Client: The target is a DUF559 domain-containing protein from Planctomycetia: MSTDQNPDALGHARQLRRNLTFPERLLWSRLRDRRLSGQKFVRQAPIGPFIVDFLCRQHSLVIELDGASHDNRGRRDMARQRQLEASGFRVIRFSNDDVLREMDTVLEAILKAVDGATA

My starting nanobody, numbered sequentially, is: QVQLQESGGGLVMTGGSLRLSCAVSGRTSSVGAMAWFRQAPGKEREFVSGMNWRDGSTYSADSVKDRFTISRDKTKNTVYLQMNSLKPEDTAVYYCAASRLSSIYTGTTPGFYNYWGQGTQVTVSS

Here is the predicted structure of the unmutated complex.
């Protein structure tokens, strides 16, 4: 359950939710229902003007998969990430290929970010 | 599984240039990203520059982005760091690192990287 969003924002995000890409579905299958070390993740969560791919609100952790945009992806992604970081979130990004080929390594990186251990 | 060996360090005067190399061997097909880190005496290891191994895109720390360039030679499985306009503050042990993951934006922390070289000393004198 998200404690940082009002019910209208959560309901609005669900109304805007689109079909997940295959890599998004794969990662979600590992994050949902507290499957990763008991951590609560939500998908397609609103943060200000953005809908982020995955969010762990307790640790202010945003997870983004590359593949949601085309042309100018790198530049737009950096501007989006800077704005999220300015709002107090940590943003980690994975390629779709990372999820497809290296899921265990992706999950390990997420756990390291959740633990808040040294950089 | 993946071994990394840095070379090219040494002593150079302020304003000079140096090119570091990192030879990658072993299971090189599992490499998704490569990066250079550095560690000055008494300081924590810090990100310098990184490369997505699959598409070649790069990202460098703001403190070096106008002076250092990461590049590679695909045929030799070698990554380079060209360092220009060197300053005494660039003095450090420089480490090559590799990750199975390809995203370099999250790869600015040491924990993102699975494999590390032994380091090469760069000393910039006045």

Consultant: Every structure and binding effect here is inferred by computation rather than observed.

Client: What does the binder edit R100Y, in CDR3, do?

Consultant: It is predicted to be very harmful. R100 lies against target E102, forms a salt bridge with it and hydrogen-bonds to target T105. The tyrosine variant has no reliable pose, plausibly because a neutral ring cannot replace that charge pairing.

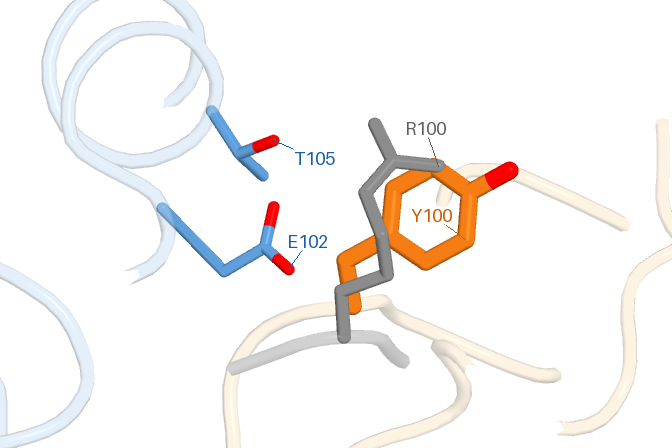
R100Y beside target E102 and T105, with the old side chain gray, the new one orange and target residues blue. Only one of the repeated predictions is pictured each time, with dashes for its possible hydrogen bonds; the discussion ignores those that don't recur across predictions.

Client: And R54H/L101I/G111R?

Consultant: A large predicted loss. In the starting design, CDR2's R54 pairs with target D97 and D98, L101 nestles against target F94, D98, T105 and V106, and the G111 backbone hydrogen-bonds to target K112. The variant cannot be placed confidently, and no single edit can be blamed.

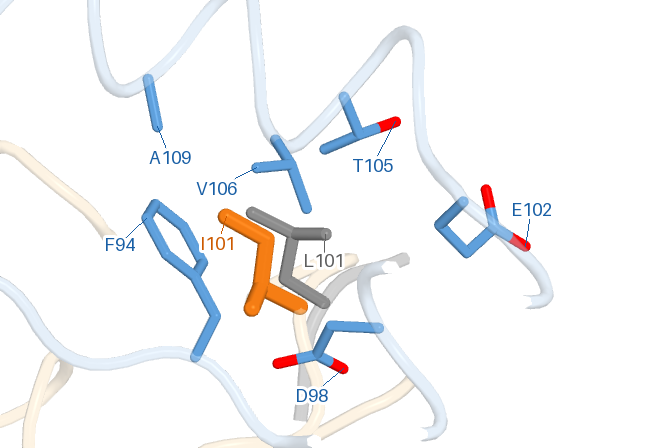
L101I near target F94, D98, T105 and V106.

Client: How does Y105W in CDR3 fare?

Consultant: It is predicted to be harmless, with no clear gain. Both rings rest on target M78 and R93, so the larger one apparently adds little. The starting design remains the running best.

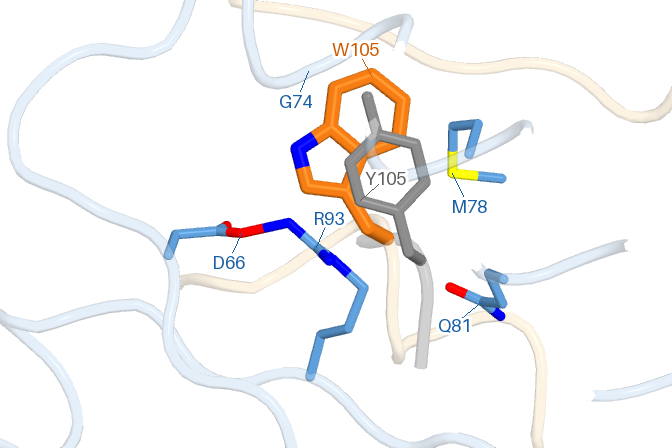
Y105W beside target M78 and R93.

Client: What about L101H?

Consultant: That variant is much less likely to bind, by the model. No convincing pose emerges. Polar histidine is probably a poor match for the hydrophobic surface that leucine covers on target F94 and V106.

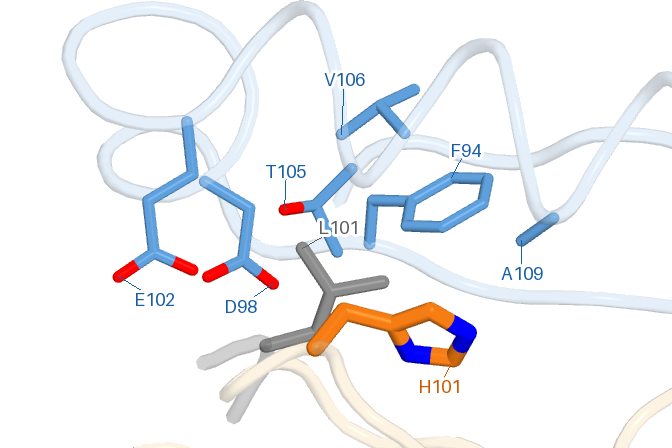
L101H with target F94, D98, T105 and V106.

Client: What happens with R100Y/L101Y/P110V?

Consultant: It is predicted to destabilize the complex severely, leaving the pose uncertain. Binder P110 has no consistent contact, but the other edits remove both the charge facing target E102 and the leucine on target F94. Those are likely causes, though this trial cannot separate them.

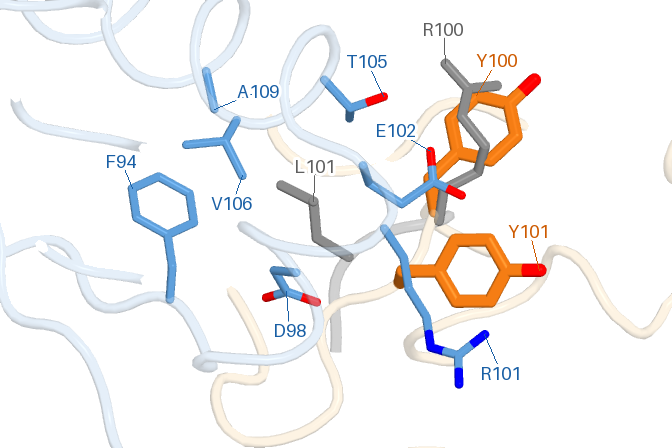
R100Y/L101Y laid onto the earlier pose, near target F94, E102 and V106.

Client: And S103G/G107D/F112V, all in CDR3?

Consultant: A large predicted gain, making this the running best. Binder S103 hydrogen-bonds to the backbone of target R93, whereas G103 uses its own backbone to bond to target D98. G107 has no steady contact, but D107 forms a salt bridge with target R90. F112 also lacks a steady partner, and V112 only grazes that arginine.

The pose shifts too. Framework D62 now pairs with target R82, and binder I104 settles on target F94. In exchange, binder R54 loses its bridge to target D98, while binder Y105 and T106 stop packing against target R93 and I92, respectively. Glycine's flexibility and the new charge pair may help seat the loop, but the credit belongs to the set.

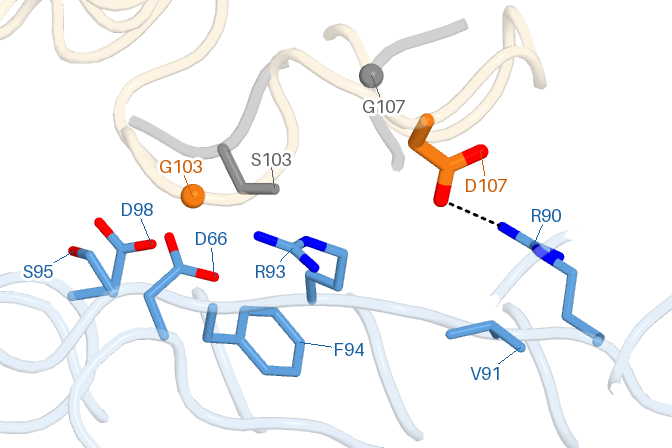
S103G/G107D with target R90, R93 and D98.

Client: On that background, what does L101S do?

Consultant: The result is expected to be a far weaker binder. It has no dependable pose, and serine is probably too small and polar to cover target F94 and V106 as leucine does.

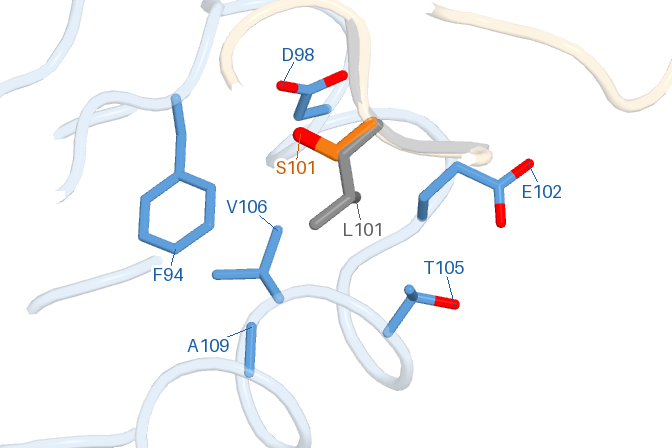
L101S laid onto the earlier pose, near target F94 and V106.

Client: What about T109N in CDR3?

Consultant: It is predicted to be helpful, and it joins the running best. Binder T109 leans on target R90, whereas asparagine makes only glancing contact there. The contacts do not explain the improvement.

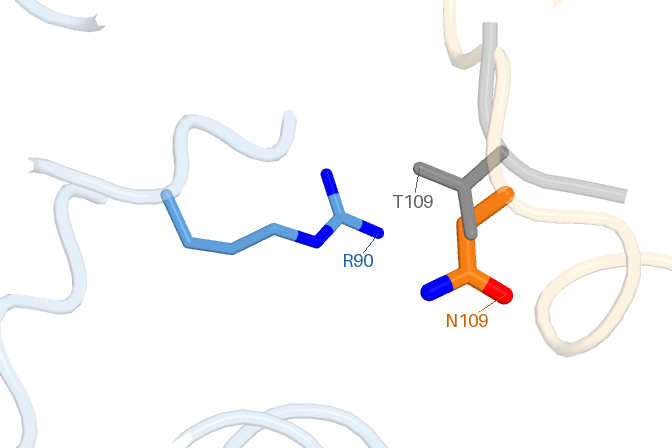
T109N beside target R90.

Client: And S102F?

Consultant: The predicted loss is large. Binder S102 hydrogen-bonds to target S95 and D98. Phenylalanine keeps the backbone bond to D98 but has no hydroxyl for the side-chain bonds, which probably explains the result. New contact between binder L101 and target E102 does not compensate.

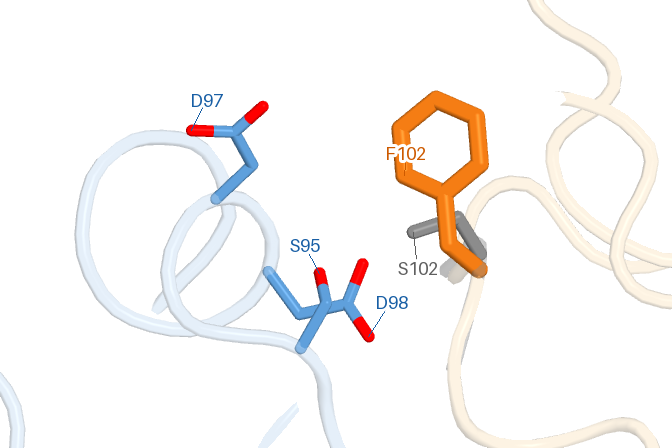
S102F near target S95, D97 and D98.

Client: How does Y59W/L101Q/D107E compare?

Consultant: By the model, it is far less likely to bind. In the running best, CDR2's Y59 rests on target M78, L101 covers target F94 and V106, and D107 pairs with target R90. The variant has no trustworthy pose. Polar glutamine is a reasonable suspect, but the bigger ring and longer acid could also matter.

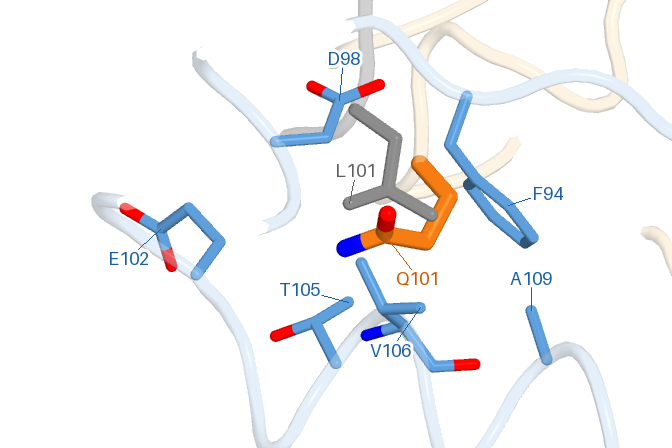
L101Q near target F94, D98, T105 and V106.

Client: What about L101I/G103L/D107I?

Consultant: Together they are predicted to be very harmful, and the binder's placement becomes unclear. Isoleucine changes the shape facing target F94, leucine adds bulk where binder G103 bonds to target D98, and the charge facing target R90 disappears. Any of these could contribute.

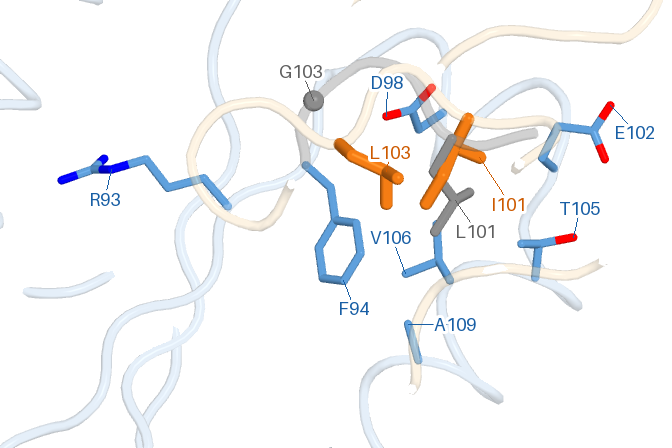
L101I/G103L with target R93, F94, D98 and V106.

Client: What does L101S do now that the binder carries N109?

Consultant: It again brings a large predicted loss, with no settled pose. N109 apparently cannot make up for losing leucine's packing against target F94, D98, T105 and V106.

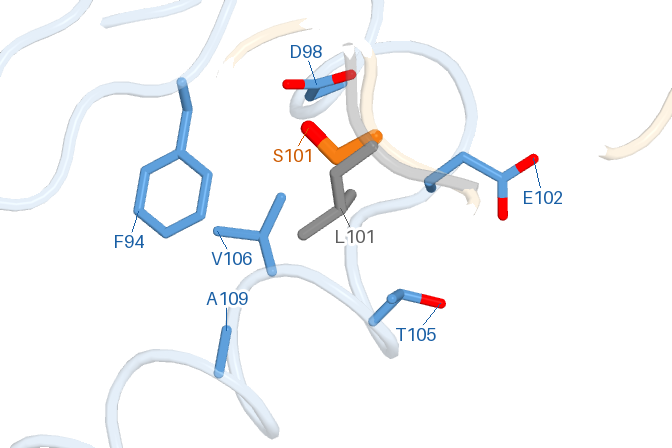
L101S laid onto the earlier pose, beside target F94, D98, T105 and V106.

Client: And D107S?

Consultant: This edit is predicted to be harmless, though the running best keeps D107. The salt bridge to target R90 goes, and serine only brushes target V91. Binder Y59 and S60 gain contacts with target R82, and binder L101 replaces R100 in packing against target E102, while binder I104 leaves target F94. The new contacts may offset the losses, so this bridge looks dispensable.

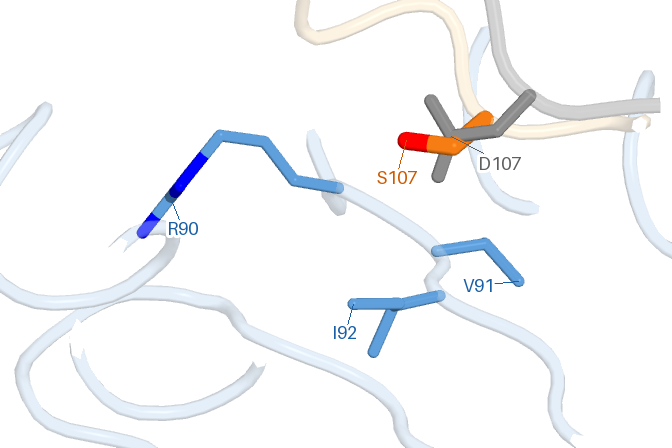
D107S near target R90, V91 and I92.

Client: What comes of R54E/T106R/D107I?

Consultant: It is expected to be a much weaker binder. R54 now sits near the like charge of target R101, so glutamate might seem suitable. However, the set also puts a long, charged side chain where binder T106 meets target M78, and removes the acid facing target R90. Without a reliable pose, the cause stays unresolved.

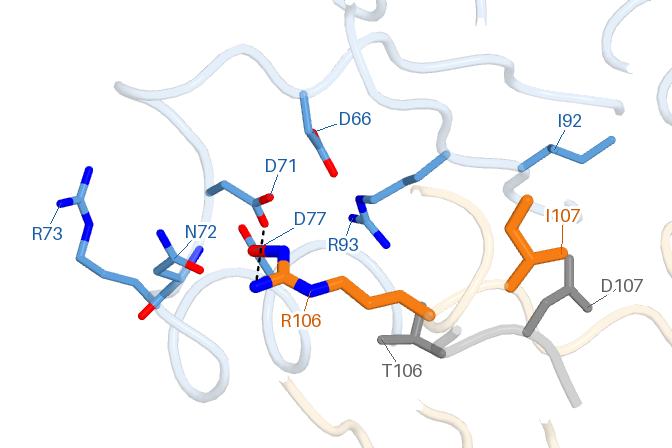
T106R/D107I with target D66, D77, I92 and R93.

Client: How about I104Y in CDR3?

Consultant: It is predicted to destabilize the complex greatly. Binder I104 lies against target F94 and makes a backbone-to-backbone hydrogen bond with target R93. Tyrosine keeps the packing but loses the bond, and the pose moves. Binder R100 and L101 lose packing against target E102 and V106, respectively, and D107's salt bridge breaks. The larger ring may push the loop off the target's strand.

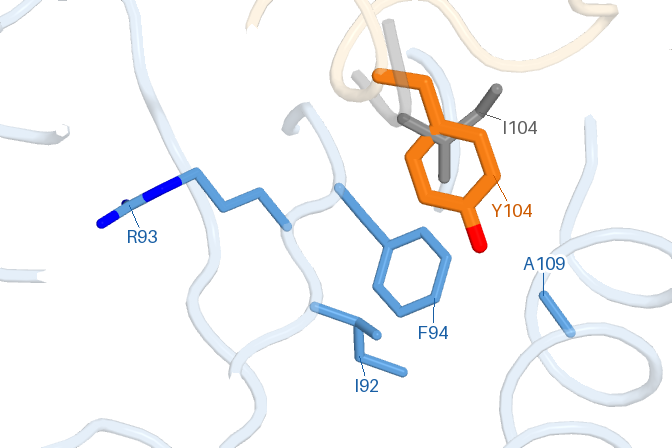
I104Y near target I92, R93, F94 and A109.

Client: And Y59D in CDR2?

Consultant: Predicted binding is essentially unchanged, so the running best keeps Y59. Tyrosine rests on target M78, which aspartate scarcely reaches. Binder R54 also no longer sits close to target R101, and that relief may balance the lost packing.

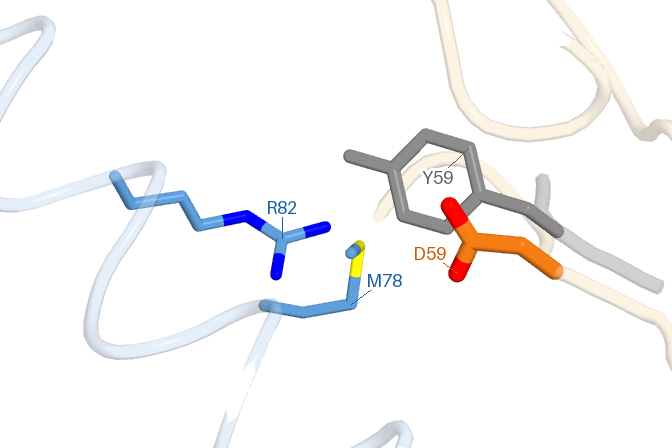
Y59D beside target M78 and R82.

Client: What does Y59V/L101I/V112N do?

Consultant: It gives a large predicted loss. Binder V59 touches target G74 as well as M78, and N112 hydrogen-bonds to target R90, which valine only grazes. As the pose shifts, binder F47 meets target M78 and R54 regains its bridge to target D98. But I101 misses target V106, binder R100 and I104 lose packing against target E102 and F94, and D107's bridge breaks. The new contacts seemingly cannot replace a well-seated CDR3, though no edit is isolated.

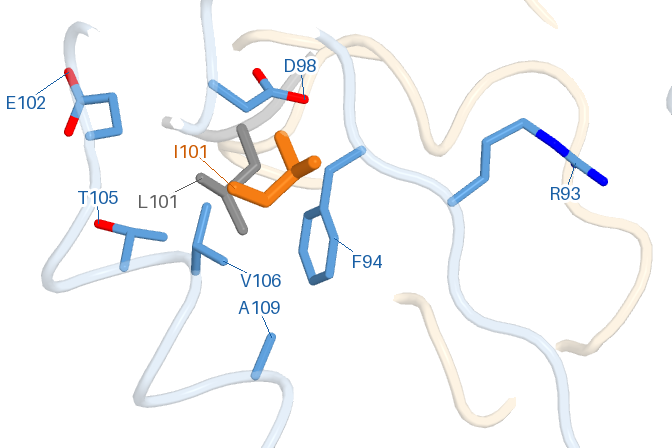
L101I with target R93, F94, D98, T105 and V106.

Client: Which design is best overall?

Consultant: The one carrying S103G/G107D/T109N/F112V. Its modelled interface is confident, and it is expected to be a far stronger binder than the start: QVQLQESGGGLVMTGGSLRLSCAVSGRTSSVGAMAWFRQAPGKEREFVSGMNWRDGSTYSADSVKDRFTISRDKTKNTVYLQMNSLKPEDTAVYYCAASRLSGIYTDTNPGVYNYWGQGTQVTVSS

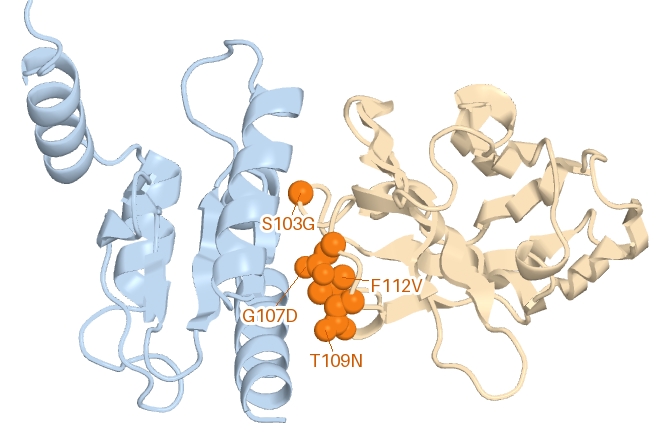
The whole final complex, with the target pale blue, the binder pale orange and side chains that differ from the start as orange spheres.

Client: So what does this target want from a binder?

Consultant: The predictions favor an interface carried by binder positions 100 to 104. That means positively charged R100 against target E102, hydrophobic L101 over target F94 and V106, and the small hydroxyl of S102 at target S95 and D98. Binder G103 offers its backbone to target D98, while aliphatic I104 lies on target F94 and keeps a backbone bond to target R93.

They favor G103, D107 and V112 as a set, and N109 for unclear reasons. Binder position 59 tolerates aspartate, 107 tolerates serine and, in the starting design, 105 tolerates tryptophan.

They disfavor the aromatic replacements tried at binder positions 100, 102 and 104, and polar residues at 101. Every variant lacking L101 is predicted to bind far more weakly, although isoleucine, tyrosine and glutamine appear there only alongside other edits.